Changing a minibinder against a Bacillales minor capsid protein

The target was a minor capsid protein from Bacillales, or possibly one domain of it: MPSDFIDDMANHLEAKFTLFDSFSVDVLPEDLNAITIRRTPAAPLERYLDDSRDWIIAFQILVKHQNQGQAIDTMNQLTIYLDELGPNAVTSADGSYQFIKSEIYTMPLLVEKDSRGSYIYSALFNATITKN

The starting binder, and first incumbent, had this sequence: SDDDEDRPNLLFAVEDNKLYVFRYDEEEGVYKGKVVDYETQEQTPLPETYTYEEVKALVYEIEYN

Backbone model:
Amino acid sequence: MPSDFIDDMANHLEAKFTLFDSFSVDVLPEDLNAITIRRTPAAPLERYLDDSRDWIIAFQILVKHQNQGQAIDTMNQLTIYLDELGPNAVTSADGSYQFIKSEIYTMPLLVEKDSRGSYIYSALFNATITKN
Amino acid sequence: SDDDEDRPNLLFAVEDNKLYVFRYDEEEGVYKGKVVDYETQEQTPLPETYTYEEVKALVYEIEYN
Repeated sequence: MPSDFIDDMANHLEAKFTLFDSFSVDVLPEDLNAITIRRTPAAPLERYLDDSRDWIIAFQILVKHQNQGQAIDTMNQLTIYLDELGPNAVTSADGSYQFIKSEIYTMPLLVEKDSRGSYIYSALFNATITKN
Repeated sequence: SDDDEDRPNLLFAVEDNKLYVFRYDEEEGVYKGKVVDYETQEQTPLPETYTYEEVKALVYEIEYN
């Protein structure tokens, strides 16, 4: 199912990098330092005339950290890696899809410094998958 | 409702190049919102306040309508 992609991507990124935390899904925790991934709306799904199983999955990554440099470095590391990530880089745990690519949609944005001094950054991405 | 122990401090909605941010204000007991533009980085506070149920509905409306 396409909804499993978010978990697969999170697991992939956790395996690829030594991150200061594991990914939370959908909700940014109240912890001072946290990383979140969540699905966001994509532009209307483009129809591929020869194969209607191609999907665009938009997602957001949020990075929150007390140390601004750590928040920036973590977000930049993730965005550079995810931009133009190529075929089969992410493995579908249940074999339900094939990963084709991901790319950055927006540059990292400082959302705010919260009242406890944590810095929150956000970036948006598009992934393309083919359902099996 | 006072039964919602899963109420998050922050909710987000994305529309085009805009990020809606809703933060729970513990002193007022409501969510306050702002819009952040990814391209210009301009931040604009929203004039209204919201209950949790209202923010959930609004986030859904922004992202799926």

Every structure and outcome here came from prediction rather than measurement.

The first variant combined N9→S, K34→Y and E63→D, and was predicted to be strongly deleterious. In the starting binder, loop residue N9 hydrogen-bonded to target E30, K34 on the third strand bound target E112 and the V111 backbone, and helix residue E63 formed a salt bridge with target R38. The variant could not be placed reliably on the target, so its contacts offered no explanation.

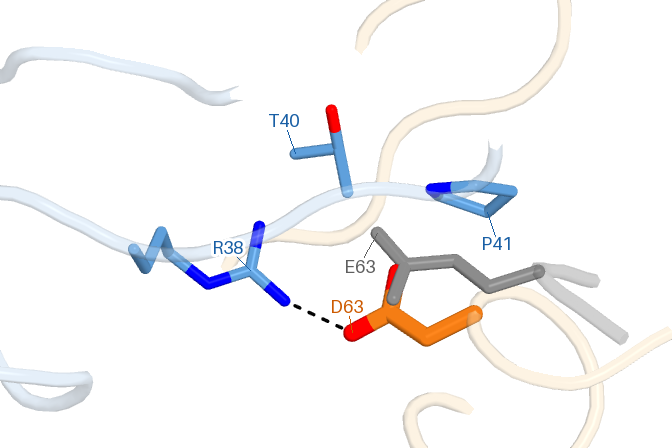
E63→D is shown with the old side chain in gray, the new one in orange, and target R38, T40 and P41 in blue. Each close-up shows one of several predicted models, with close polar atoms joined by dashes; the text goes by what most predictions agree on, which may be fewer bonds.

The changes N9→Q, F12→V and V30→T together scored far below the incumbent. On the binder's first strand, valine kept the backbone hydrogen bond to target R38 but lost the phenyl ring's contact with target L28 and L62. Q9 lost the hydrogen bond to target E30, while position 30 made no lasting contact either way. Uncovering the two leucines plausibly contributed.

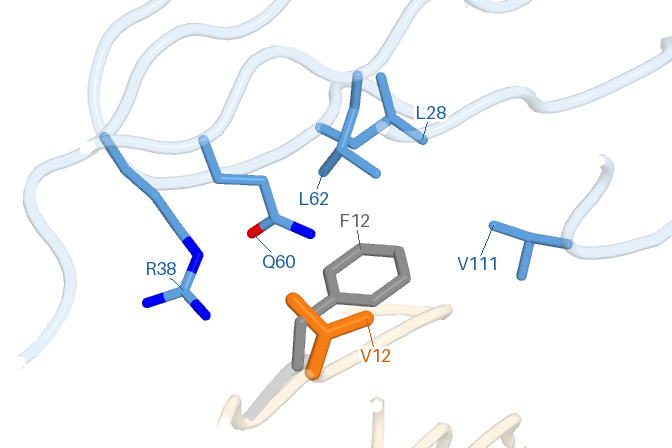
F12→V is shown with target L28, R38, Q60, L62 and V111.

A variant with R7→K, N9→R and E63→D was expected to reduce affinity sharply. K7 grazed target E30, R9 formed a salt bridge with it, and D63 still paired with target R38. Nearby, binder V21 and Q43 lost contact with target V111 as V36 gained it. These contacts did not readily explain so large a drop.

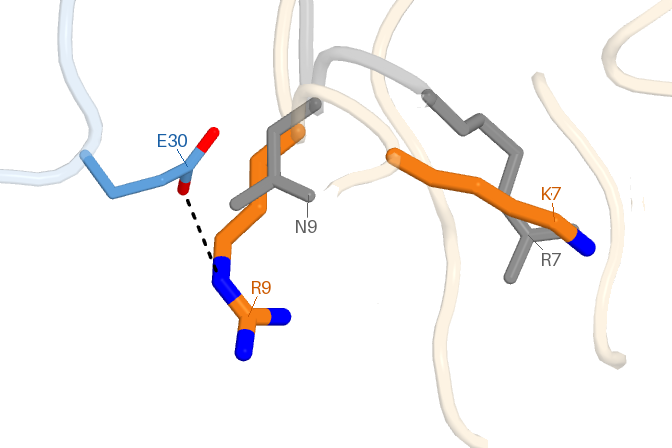
N9→R and R7→K appear beside target E30.

The loop changes D16→G and N17→P were predicted to be beneficial, and the variant became the incumbent. This loop only skimmed the target around Y105, before and after. Glycine tolerates unusual backbone angles and proline restricts them, so the pair may have suited the turn between the first two strands. Elsewhere, binder L10, R23 and V36 gained contacts with target E112, the K113 backbone and V111, respectively, while binder V21 and Q43 let go of V111.

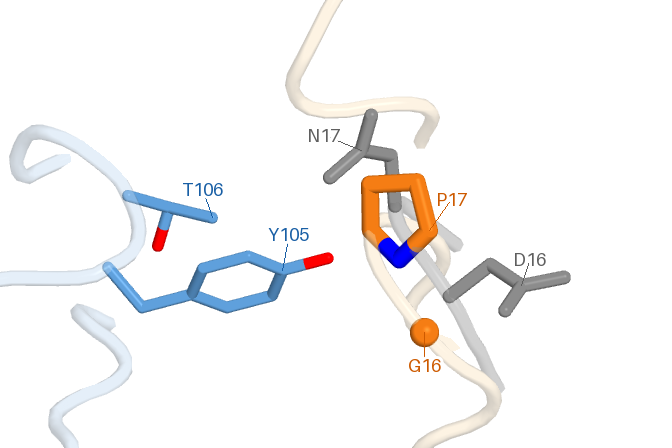
D16→G and N17→P are drawn near target Y105 and T106.

On its own, N9→D was predicted to be neutral and was not kept. Where asparagine had rested against target E30, aspartate made a backbone hydrogen bond to it and another hydrogen bond to target S115. Those gains may have been offset by repulsion from target E30 and D114, and by the loss of binder F12's backbone bond to target R38.

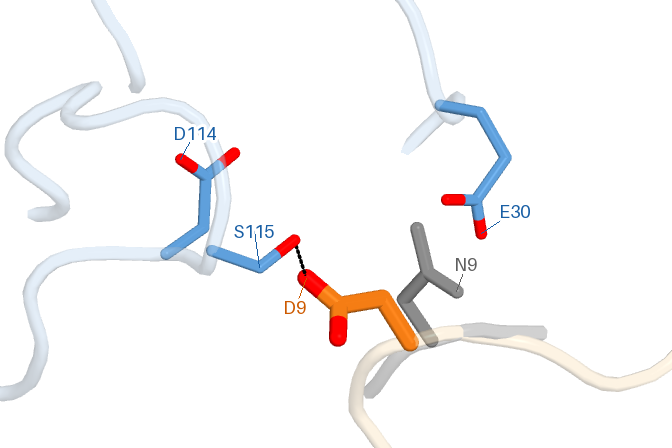
N9→D is shown among target E30, D114 and S115.

The single change E63→D scored far below the incumbent. Aspartate kept the salt bridge with target R38 but, being one methylene shorter, no longer lay against target P41. This suggested that reach mattered as well as charge, and that the same change may have burdened both earlier variants containing it, although one had kept the P41 contact.

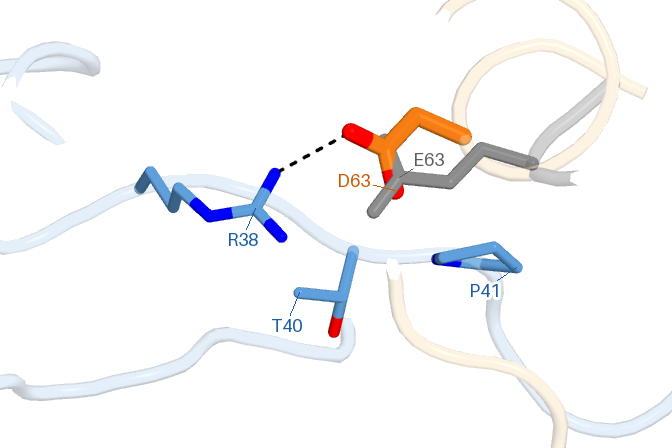
E63→D appears with target R38, T40 and P41.

Pairing V14→Q with P17→D was expected to hurt. Glutamine on the first strand still touched target T40 and L124, and D17 added a hydrogen bond to target Y105. The cost may have come from putting a polar amide against a leucine, or from giving up the turn's proline.

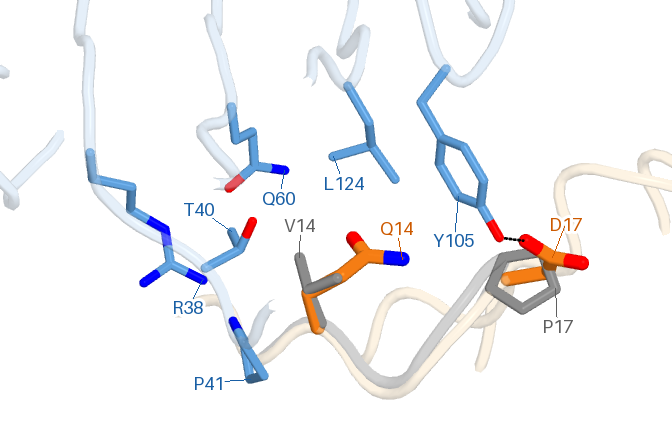
V14→Q and P17→D are shown with target residues including T40, Y105 and L124.

The first-strand change L10→Y was expected to enhance affinity and was carried forward. Leucine had leaned only on target E112. Tyrosine hydrogen-bonded to that residue and extended over target D114 and I120, while binder R23 gained contact with target S115. A broad ring with a polar tip seemed well matched to this mixture of acidic and hydrophobic side chains.

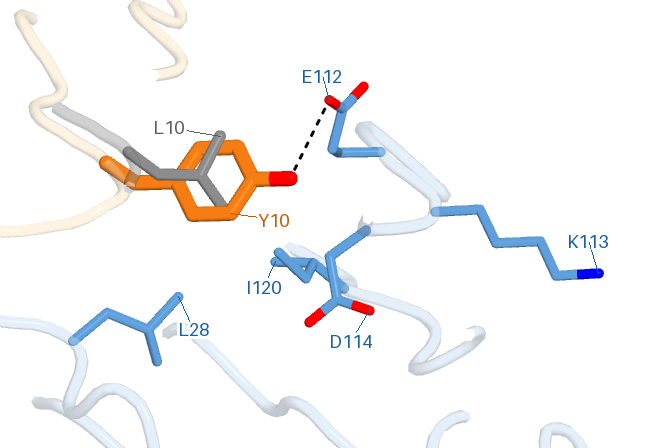
L10→Y is drawn with target L28, E112, K113, D114 and I120.

With Y10→R and V36→Y, the binder was much less likely to bind, by the model. R10 formed a salt bridge with target E112, but lost D114 and approached the like charge of target K64. On the third strand, Y36 touched target L109 and V111 and bonded to the latter's backbone, while binder L19 and R23 lost contacts. Either losing the ring at 10 or adding bulk at 36 could have been responsible.

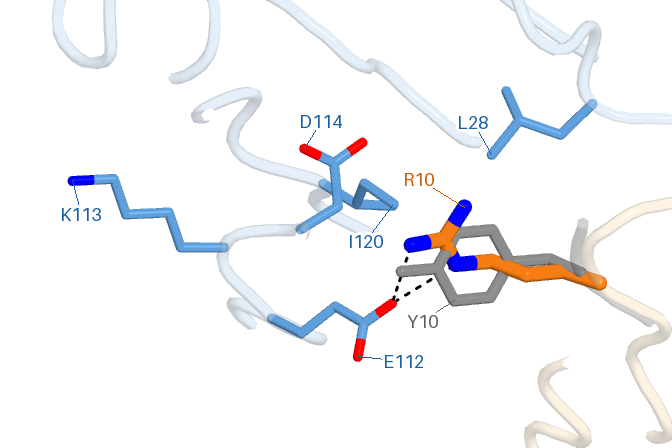
Y10→R is shown with target L28, E112, K113, D114 and I120.

Combining Y10→R with K34→H was predicted to be highly deleterious. R10 paired with target E112 but no longer covered D114 or I120. H34 kept the bond to the target's V111 backbone and lost lysine's salt bridge to E112, and binder R23 withdrew from target K113 through S115. The new charge pair apparently could not make up for these losses.

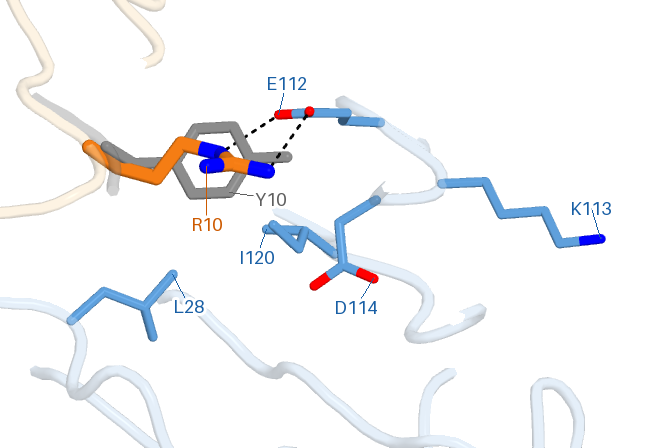
Y10→R appears near target E112, D114, I120 and their neighbors.

The variant carrying V14→P and P17→N scored below the incumbent. P14 retained valine's contacts with target T40 and L124, and N17 brushed target T106 instead of Y105, as contacts around target V111 shifted. Proline lacks a backbone amide hydrogen, so it may have disturbed the strand, though the turn lost its own proline at the same time.

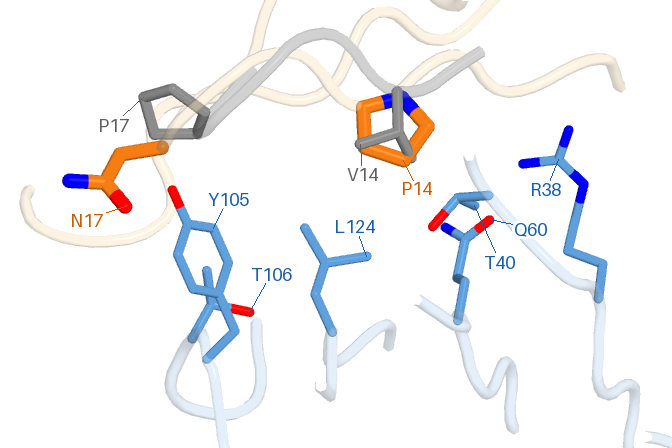
V14→P and P17→N are drawn with target residues including T40, Y105, T106 and L124.

Together, R23→T and Y38→L were predicted to be neutral, leaving the incumbent in place. On the second strand, threonine gave up arginine's salt bridge with target E112 and its contacts with K113 through S115. In the binder loop, L38 still met target T106 and L124 but lost L109 and S122. The contacts did not explain why so much could be shed at no clear cost.

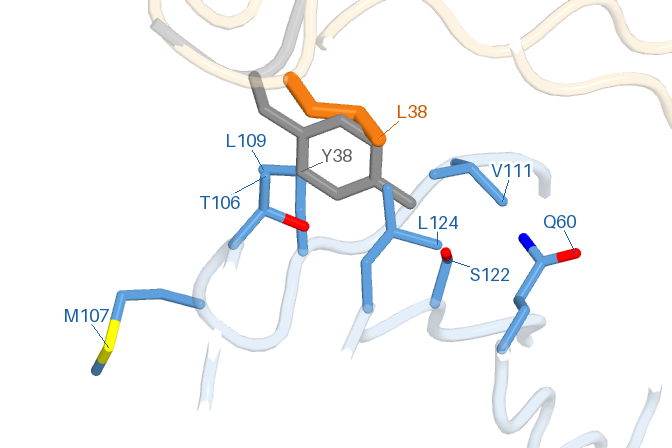
Y38→L is shown with target residues including T106, L109, S122 and L124.

A variant with Y10→R and E63→N was expected to reduce affinity greatly. It removed both the ring lying over target I120 and the negative charge facing target R38. No dependable model of the complex emerged, so the new contacts were unknown and neither change could be singled out.

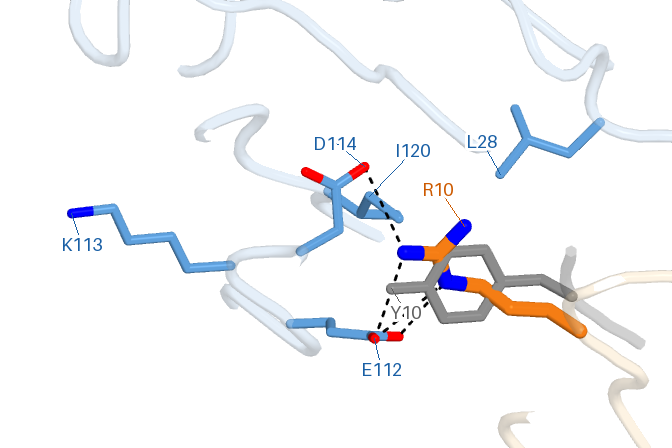
Y10→R is drawn alongside target L28, E112, K113, D114 and I120.

The changes F12→N, P17→E and Y38→L scored about level with the incumbent and were not adopted. N12 left target L28 and L62 but added a hydrogen bond to target R38. E17 remained peripheral, and L38 again touched target T106 and L124. Binder Y10 took over the contact with L28 and L62, giving up its hydrogen bond to target E112. That may be why losing F12 was tolerated here, unlike in the earlier variant, which lacked this tyrosine.

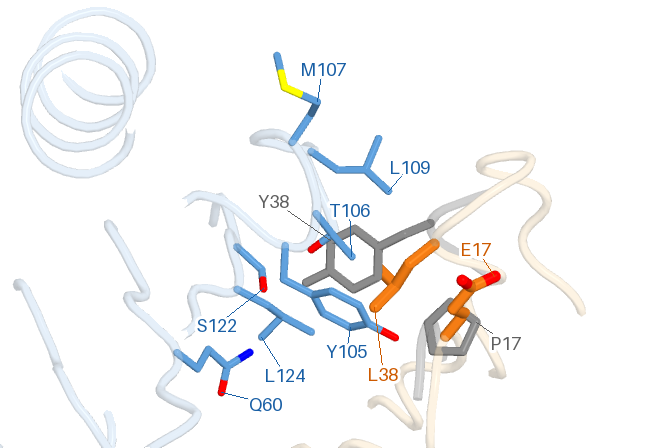
Y38→L and P17→E appear with target residues including Y105, T106, S122 and L124.

The combination of R7→V, R23→Q and E63→A was expected to hurt considerably. V7 lost a faint contact with target E30, Q23 scarcely reached target E112, and A63 touched target P41 but could not pair with R38. Since a variant without R23 had been tolerated, the missing glutamate was the likelier cause.

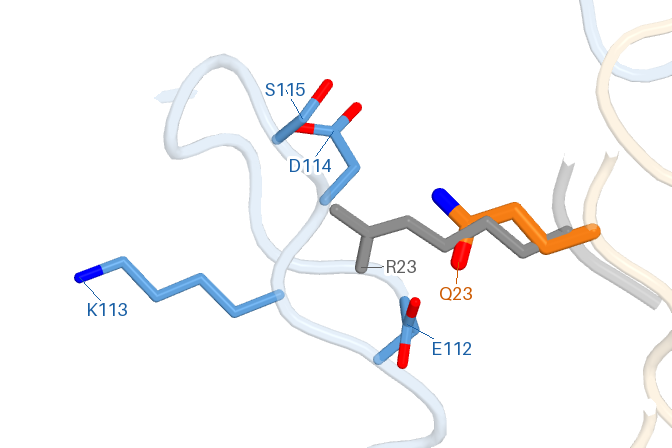
R23→Q is shown beside target E112, K113, D114 and S115.

Introducing Y10→G, K34→W and Q41→T made binding far less likely, by the model. The changes removed the tyrosine and lysine that engaged target E112, and shortened a fourth-strand residue that had rested on target L109. The bound arrangement was too uncertain to interpret, although disturbing two partners of E112 at once was a plausible cause.

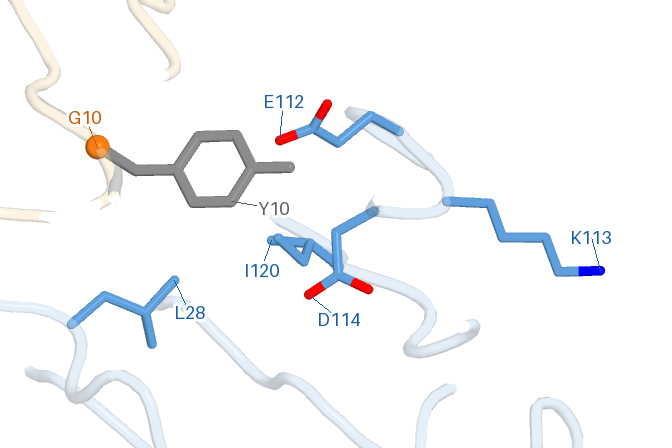
Y10→G is drawn with target L28, E112, K113, D114 and I120.

The variant with N9→D, L19→S and Y38→M scored above the incumbent and replaced it. D9 formed a salt bridge with target R116, despite remaining near acidic E30. On the second strand, S19 traded leucine's contact with target V111 for a hydrogen bond to target S122, and binder V21 picked up V111. M38 lay against target T106, L109 and S122, without tyrosine's L124 contact or its hydrogen bond to S122. Serine thus seemed to inherit the polar role while flexible methionine kept most of the packing, but no single change could be credited.

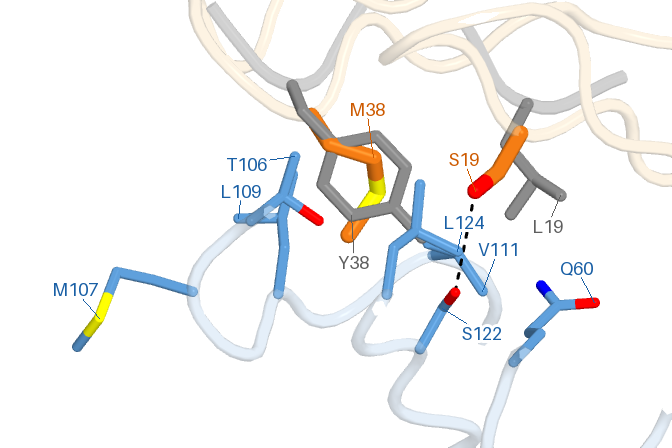
Y38→M and L19→S are shown with target residues including T106, L109, V111 and S122.

The pair V14→F and M38→L was predicted to be strongly deleterious. F14 kept target L124 but touched Y105 in place of T40. Branched L38 held only target T106, and binder S19 lost its bond to target S122. Leucine at 38 had appeared in two neutral variants, which cast suspicion on the bulky phenylalanine, although leucine might also have fitted less well once S19 was present.

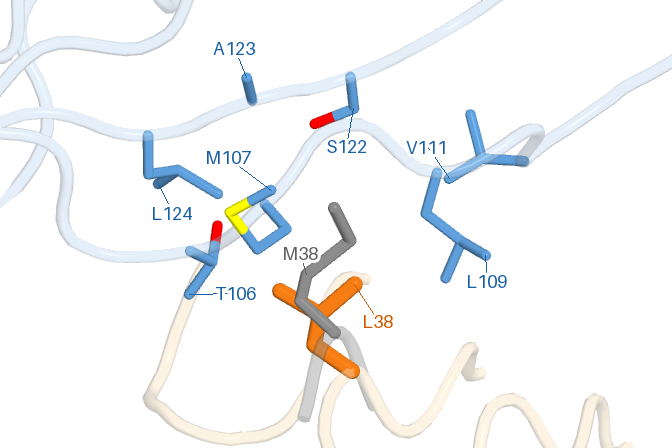
M38→L appears with target residues including T106, L109, S122 and L124.

The third-strand change D37→N was predicted to be neutral and was not retained. Both side chains made only glancing contact with target L109, suggesting that the charge at this edge mattered little.

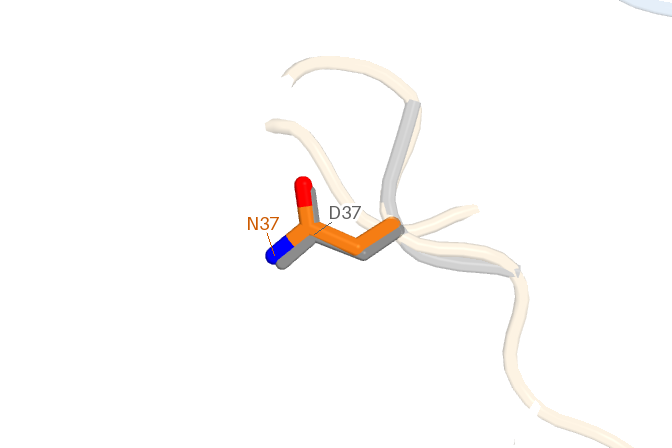
D37→N is shown with no target residue close enough to be drawn.

The best design overall carried N9→D, L10→Y, D16→G, N17→P, L19→S and Y38→M. It scored far above the start, with a confidently predicted interface, and had this sequence: SDDDEDRPDYLFAVEGPKSYVFRYDEEEGVYKGKVVDMETQEQTPLPETYTYEEVKALVYEIEYN

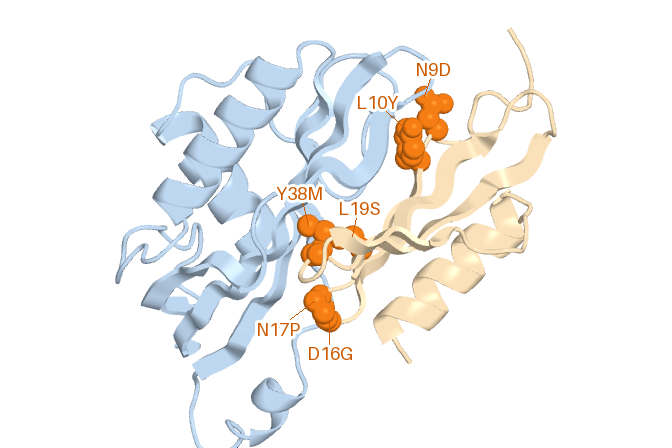
The whole final complex is shown with the target in pale blue, the binder in pale orange, and side chains that differ from the start as orange spheres.

The predictions favored a binder that laid hydrophobic side chains across the target's strands and supplied partners for the surrounding charges. The clearest preferences, each tested alone, were tyrosine at binder position 10, against target E112, D114 and I120, and glutamate at 63, reaching target R38 and P41. The favored design also kept F12 over target L28 and L62, compact V14 against target T40 and L124, V21 and V36 on target V111, and K34 paired with target E112. Two preferences were supported only as groups: glycine and proline at 16 and 17, and aspartate at 9 with serine at 19 and methionine at 38, which served target R116 and the patch around S122.

The predictions argued against shortening E63 or, in combined changes, removing its charge. They also disfavored every variant that replaced Y10, V14 or K34, though those replacements always came with others. Binder positions 23, 37 and 38 appeared more forgiving, and an added salt bridge or hydrogen bond was no guarantee of better predicted binding.